# Mutations in a minibinder against a bacterial nuclease-like protein

The target is a bacterial protein annotated as containing a Phage-Barnase-EndoU-ColicinE5/D-RelE like nuclease 3 domain. The sequence used may cover a single domain of it.

Target sequence: MFKVKDPRGITVSLSRVCWNNHIIPEHPIMKHFHKEIKQTLEDPDCIFQSKISKTSHLYFRGHTHFKYGHFYLLVVVEIKVHHGYVKTSFPVYNLSKGGELLWKKD

The starting design is a helical minibinder of 63 residues: MRELTEEDKAVIKYQAKKFKKILASSPEEIEERKEAFLNRNSVSIRAMGLTPEEFLEEVKKYL

Computed backbone of the complex, before any changes:
Amino acid sequence: MFKVKDPRGITVSLSRVCWNNHIIPEHPIMKHFHKEIKQTLEDPDCIFQSKISKTSHLYFRGHTHFKYGHFYLLVVVEIKVHHGYVKTSFPVYNLSKGGELLWKKD
Amino acid sequence: MRELTEEDKAVIKYQAKKFKKILASSPEEIEERKEAFLNRNSVSIRAMGLTPEEFLEEVKKYL
């Protein structure tokens, strides 16, 4: 569906298969937030290493929506060498602690 | 929202599969995993017009 560079210079892609077969079935609310996935990858508030999988990085960015209020969009990315693949994404009101902080916006 | 849509029910059915795995967790892990489960669904739960407790009751119907 798209490829973008994150603030660290890593190219991250979202496939049509991931969107249609993983994200939407698990989190149908995400049908409203396709654009926000791209924004979160390009301009995250911060990036954490996952505590569960050391090759997974957790990107999040705050958003405001007229219906849902202020929330964070979490995008989970699998990192392979210097390319990332979106594994899943969902909105949360409170983000659970990740592992190590990898990047933070100034 | 007092009446669940078909999309709401589909979410609940899908999440019930995940919750079943959480219920199989050890006693020392289960509370943390239940909190994480509710947090990752938090925006969807609010969109349904449910409390977290009401959402769990709906999830339990599909276990």

The site has two parts. One is a mostly helical stretch from target N21 to K31, and the other comprises the strand and loop from target F90 to S96, together with Y68 and F71. Binder helix 1 lies along the first part, and helix 2 mainly along the second.

All structures and binding outcomes here are computed, not measured. Each mutant is built on and compared with the working design, the best one so far. Residues belong to the binder unless marked as the target's.

## 1. E7→Q and R46→I

E7, in helix 1, packs on target P28 and forms a salt bridge with target K31. R46, in helix 2, rests against target Y93. The mutant looks like a step backward in predicted binding, so the starting design stays.

Q7 and I46 retain the packing, but neutral glutamine cannot form the salt bridge, and Y14 loses contact with target P25. The missing charge is a plausible cause, although the mutations are not separated.

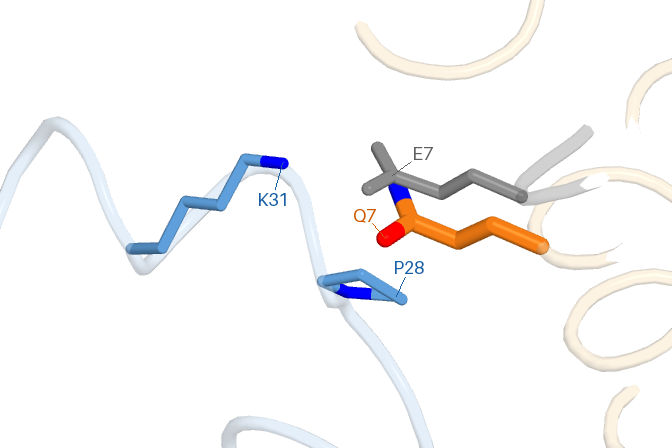
E7→Q beside target P28 and K31, with the old side chain gray, the new one orange and target residues blue. Dashes in these pictures mark polar contacts in a single prediction; the text counts only contacts that most of the models share.

## 2. V11→G, N39→H and R46→P

V11 packs on target P28, N39 hydrogen-bonds to the backbone of target N94, and R46 lies against target Y93. Relative to the working design, predicted binding is stronger, and all three mutations are carried forward.

H39 keeps the hydrogen bond and adds packing on target V92 and S96, while G11 and P46 only graze the target. E7 now also packs on target K31, and K18 gains a salt bridge with target E26. The histidine ring may fill its space better, and glycine may let helix 1 settle closer, but neither can be credited alone.

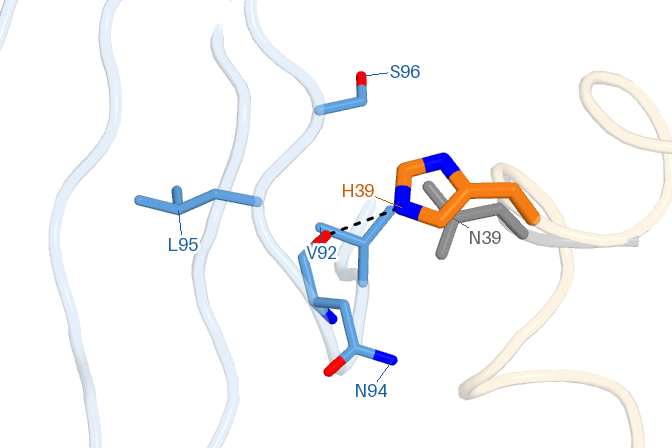
N39→H with target V92, N94, L95 and S96.

## 3. V43→T and A47→L

In helix 2, V43 sits among target Y68, P91, V92 and Y93, and A47 packs on target Y68. Engineered into the working design, these mutations greatly loosen predicted binding and are discarded.

No reliable bound arrangement emerges. Threonine puts a hydroxyl into a largely nonpolar patch and leucine adds bulk against the tyrosine, so either could disrupt the fit.

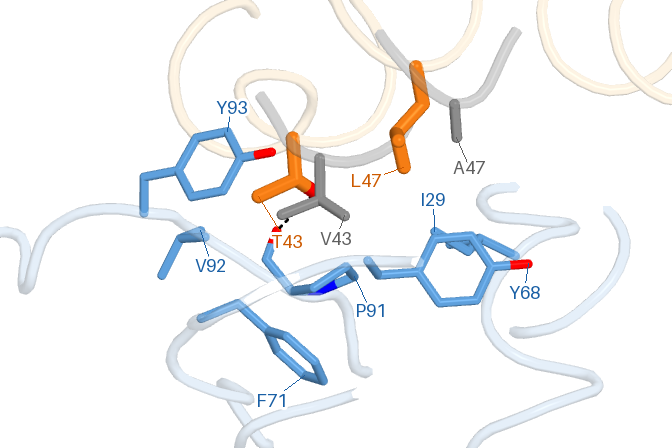
V43→T and A47→L with target I29, Y68, F71, P91, V92 and Y93.

## 4. K60→E

K60, in helix 3, has no persistent contact with the target. With K60→E, the binder is predicted to hold the target about as firmly, and the working design keeps lysine.

E60 also makes no lasting contact, which probably explains why reversing the charge matters so little.

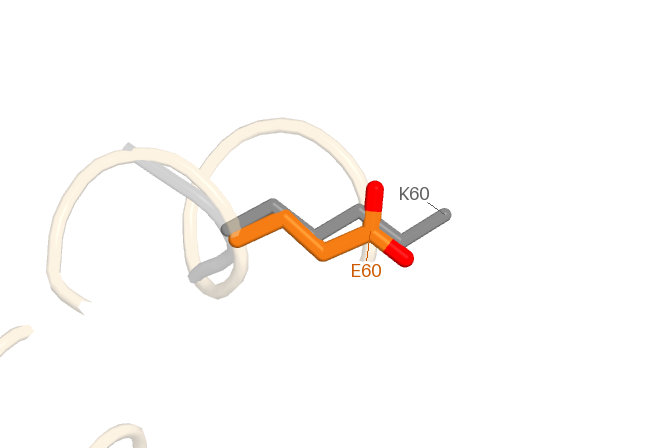
K60→E, with no target residue close enough to draw.

## 5. A10→P

A10, in helix 1, only brushes target P25. A10→P is a loss for predicted binding and is dropped.

P10 brushes the same residue, but E7 no longer packs on target P28 and K31, and the salt bridge from K18 to target E26 disappears. Proline lacks the amide hydrogen that helical bonding uses, so it probably distorts helix 1 and displaces contacts on either side.

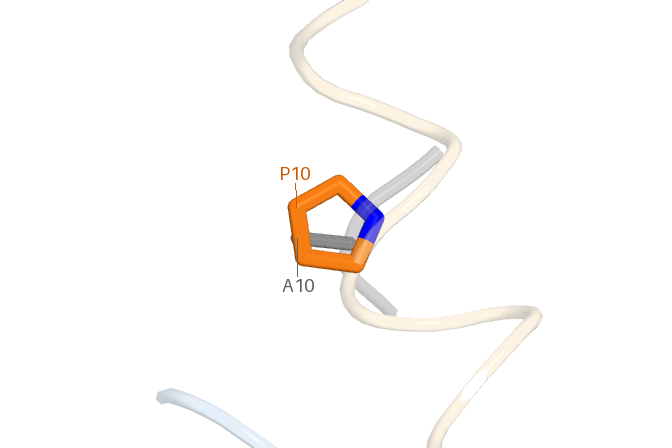
A10→P, with no target residue near enough to appear.

## 6. E7→W, N41→A and S42→M

E7 packs on target P28 and K31 and pairs with the lysine's charge. In helix 2, N41 grazes target H27 and S42 hydrogen-bonds to the backbone of target Y93. The mutant looks like a large step backward in predicted binding and is not kept.

Its placement on the target is uncertain. Every mutation trades a polar side chain for a more hydrophobic one, and the loss of the carboxylate or the serine hydroxyl may contribute.

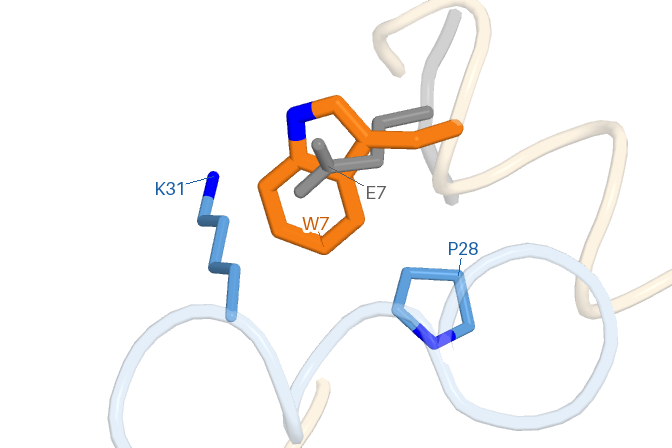
E7→W near target P28 and K31, with the mutant laid onto the earlier design's pose.

## 7. E7→T and Q15→W

E7 engages target P28 and K31, while Q15, further along helix 1, hydrogen-bonds to the backbone of target E26. Against the working design, predicted binding is far weaker, and neither mutation is retained.

W15 keeps the hydrogen bond and packs on target E26 and P28, but T7 scarcely reaches its former partners. R40 replaces K18 in the salt bridge with target E26. The added aromatic packing apparently fails to offset the losses at position 7, or the bulky ring itself shifts the helix.

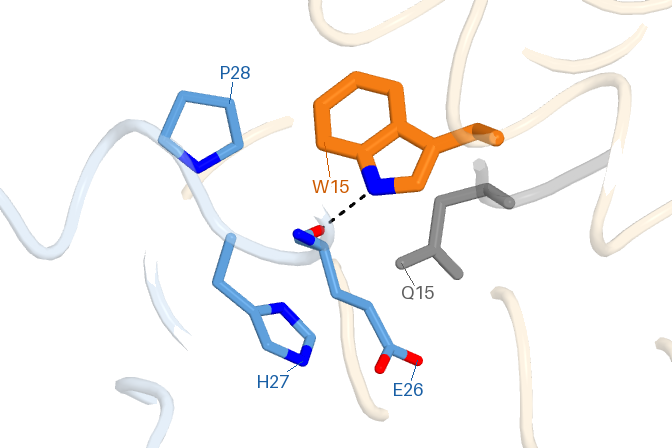
Q15→W with target E26, H27 and P28.

## 8. E7→S, A10→R and A47→V

E7 contacts target P28 and K31, A10 skims target P25, and A47 rests on target Y68. Introduced together, the mutations sharply loosen predicted binding and are set aside.

S7 loses the salt bridge and only grazes target P28, and R10 gains nothing. V47 packs on target I29 and Y68, but V43 loses its contact with that tyrosine. The branched side chain may crowd its neighbour away, compounding the loss at position 7.

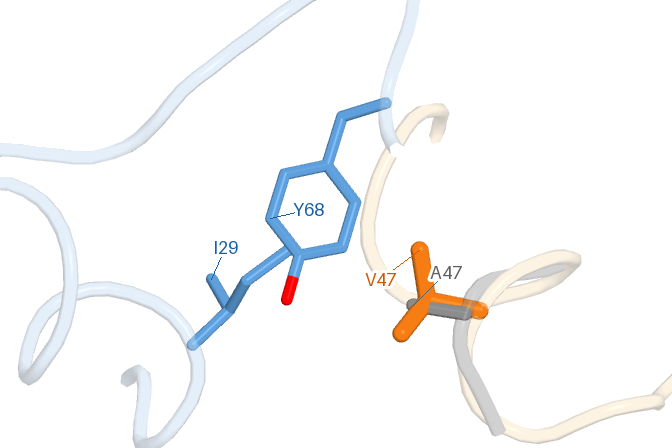
A47→V with target I29 and Y68.

## 9. E7→G, E29→K and S42→E

E7 forms the salt bridge with target K31, and S42 bonds to the backbone of target Y93. E29, in helix 2, has no stable target contact. With these mutations, the binder is predicted to hold the target much less firmly, so the working design stands.

E42 packs on target V92 and Y93 and hydrogen-bonds to the backbone of target Y93 and N94. K29 makes no lasting contact, and G7 retains only a slight touch on target P28. Losing E7 may outweigh the new contacts, though confining a charge at position 42 could also be costly.

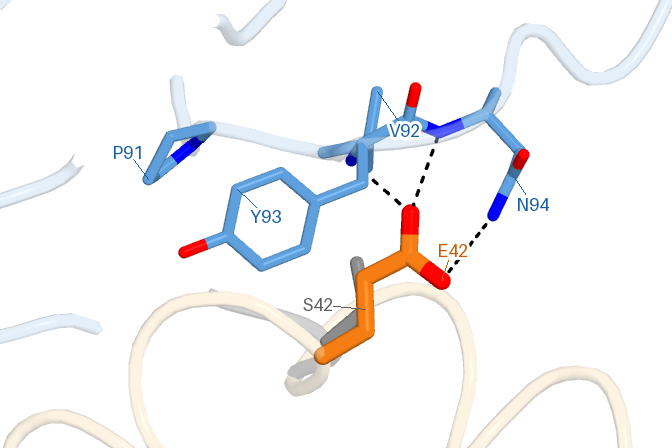
S42→E with target P91, V92, Y93 and N94.

## 10. Y14→D

Y14, in helix 1, packs on target P25 and E26. Y14→D amounts to a loss for predicted binding, and tyrosine stays.

D14 touches the same residues but brings a negative charge close to target E26. Repulsion is a likely cause, along with removal of an aromatic ring well suited to lying against proline.

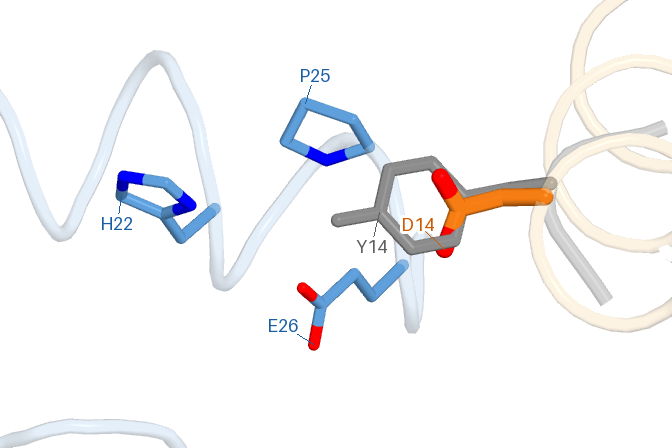
Y14→D with target H22, P25 and E26.

## 11. E7→K, A10→I and A47→G

E7 pairs with target K31, A10 lightly touches target P25, and A47 packs on target Y68. The mutant looks like a major setback in predicted binding and is discarded.

No dependable complex is modelled. K7 would face a like charge on target K31, while glycine removes the methyl group that meets target Y68 and may destabilize helix 2. The contribution of I10 is unknown.

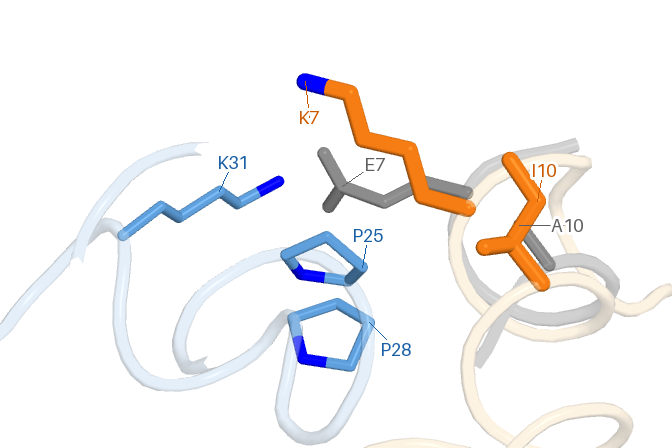
E7→K and A10→I with target P25, P28 and K31.

## 12. Q15→N and P52→N

Q15 hydrogen-bonds to the backbone of target E26, and P52, in helix 3, has no regular target contact. Compared with the working design, predicted binding is stronger, and both mutations are adopted.

N15 preserves the hydrogen bond, N52 remains off the interface, and R40 gains a salt bridge with target E26. The shorter amide may draw the binder closer, or N52 may act through the fold. The new bridge is an incomplete explanation, since it also appears in mutant 7.

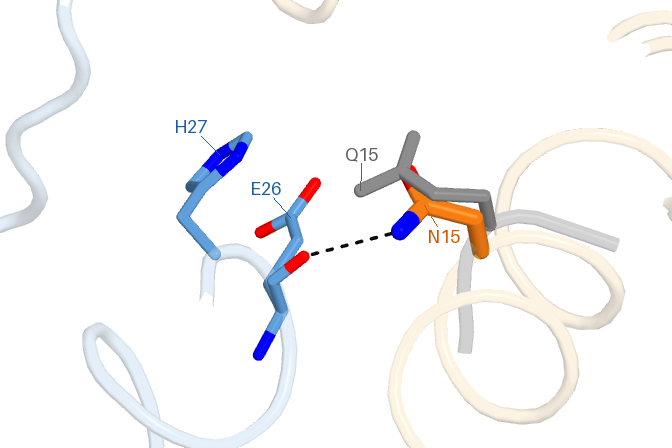
Q15→N with target E26 and H27.

## 13. H39→I and V43→N

H39 packs on target V92 and S96 and bonds to the backbone of target N94. V43 occupies the patch formed by target Y68, P91, V92 and Y93. Built into the working design, the mutations severely loosen predicted binding and are not kept.

The binder has no well-defined position on the target. Isoleucine cannot make a side-chain hydrogen bond, and asparagine places an amide against nonpolar surfaces. As in mutant 3, a polar residue at 43 probably suits the patch poorly, though it is never tested alone.

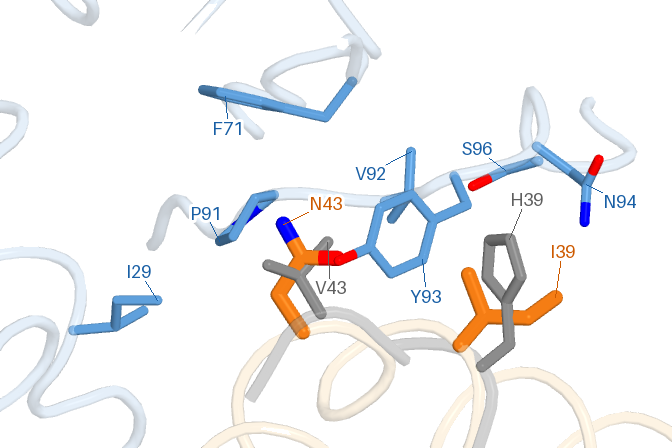
V43→N and H39→I with target I29, F71, P91, V92, Y93, N94 and S96.

## 14. G11→Y, Y14→R and K18→Y

Along helix 1, G11 skims target P25, E26 and P28, Y14 packs on target P25 and E26, and K18 forms a salt bridge with target E26. With these mutations, the binder is expected to hold the target far less firmly, and none is retained.

Y11 packs on target P28, and R14 keeps the old packing while bonding to the backbone of target P25. However, Y18 makes no sustained contact, N15 and R40 lose their bonds to target E26, and E7 stops packing on target K31. The bulk at 11 may push the helix outward, adding to the loss of the lysine.

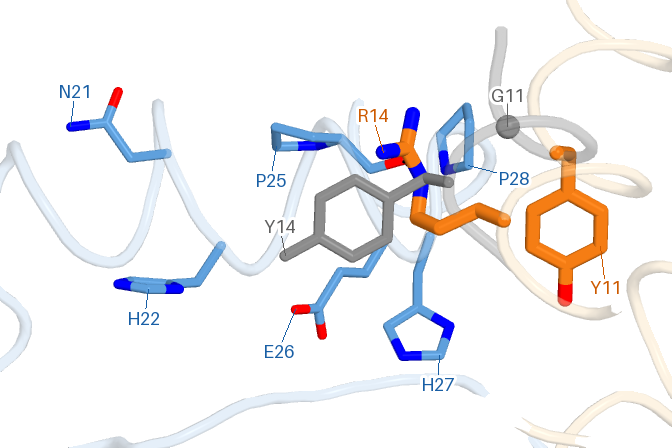
Y14→R and G11→Y with target N21, H22, P25, E26, H27 and P28.

## 15. Y14→R, N15→S and S42→W

Y14 lies on target P25 and E26, while N15 and S42 bond to the backbone of target E26 and Y93, respectively. The combination is a large loss for predicted binding and is dropped.

No binding mode is predicted with confidence. Serine may be too short to reach from position 15, and tryptophan may be too large for position 42. Removal of the ring at 14 could contribute too.

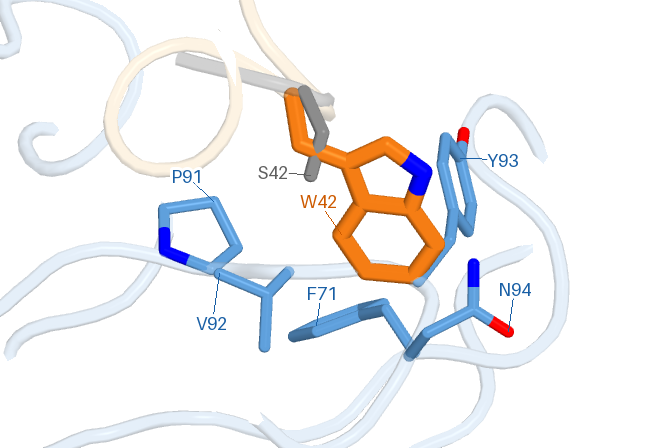
S42→W near target F71, P91, V92, Y93 and N94, with the mutant superimposed on the earlier design's pose.

## 16. D8→E

D8, in helix 1, makes no consistent contact with the target. The D8→E mutant looks like an improvement in predicted binding and becomes the working design.

E8 makes no consistent contact either, so the interface does not explain the gain. Glutamate favors helices more than aspartate does and may steady the segment that carries E7.

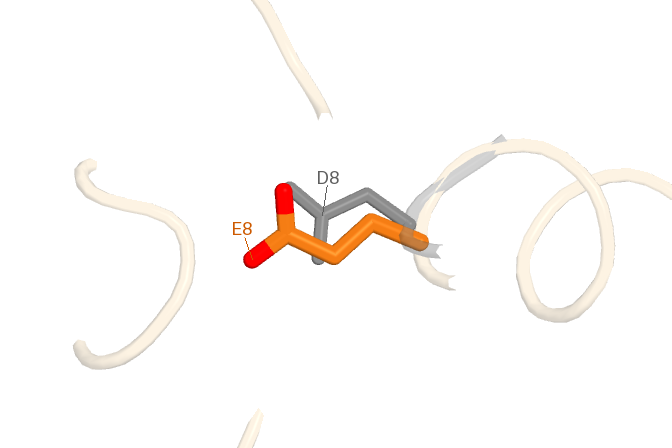
D8→E, with no target residue within drawing range.

## 17. Y14→R and S42→T

Y14 packs on target P25 and E26, and S42 hydrogen-bonds to the backbone of target Y93. Against the working design, predicted binding is weaker, and both original residues stay.

T42 keeps the hydrogen bond, and R14 keeps the packing while adding a bond to the backbone of target N21. The contacts therefore do not account for the decline. Flexible arginine may fit less well than a flat ring, or threonine's extra methyl group may be unfavorable.

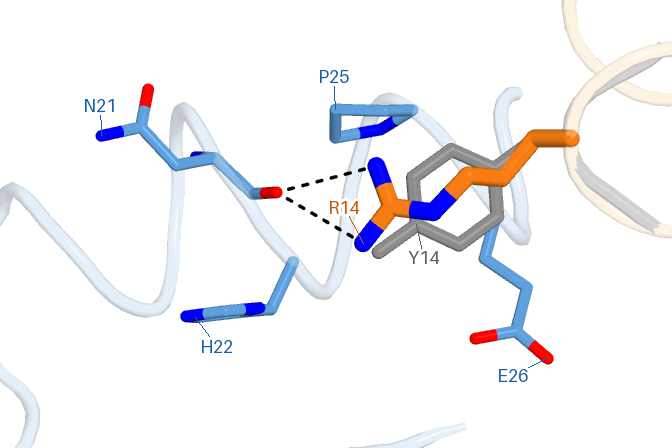
Y14→R with target N21, H22, P25 and E26.

## The final design and what the target favors

The best design is mutant 16, which carries D8→E, V11→G, Q15→N, N39→H, R46→P and P52→N. Its interface is modelled with confidence, and its predicted binding is far stronger than that of the starting design.

Final sequence: MRELTEEEKAGIKYNAKKFKKILASSPEEIEERKEAFLHRNSVSIPAMGLTNEEFLEEVKKYL

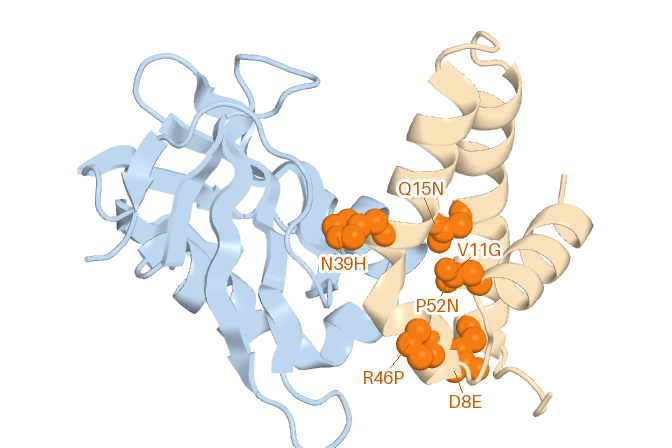
The final complex, with the target pale blue, the binder pale orange and side chains that differ from the start as orange spheres.

On helix 1, the predictions favor glutamate at 7 against target P28 and K31. Every mutant that replaces it fares worse, although each carries other mutations. Target P25 and E26 appear best served by an aromatic ring at 14, a short amide at 15 for the backbone hydrogen bond, and a positive charge at 18. Glycine at 11 and helix-favoring glutamate at 8 accompany these contacts.

On helix 2, the favored design uses histidine at 39 and serine at 42 to bond to the backbone of target N94 and Y93, with R40 packing on target F90. Compact nonpolar side chains cover the adjoining patch: valine at 43 on target Y68, P91, V92 and Y93, and alanine at 47 on target Y68.

The predictions argue most directly against proline at 10 and aspartate at 14, each tested alone. Combined mutations also suggest avoiding polar residues at 43, bulk at 11 or 42, a change of size at 47, and arginine at 14. Throughout, new contacts bring no predicted gain in mutants that also give up the salt bridges on helix 1.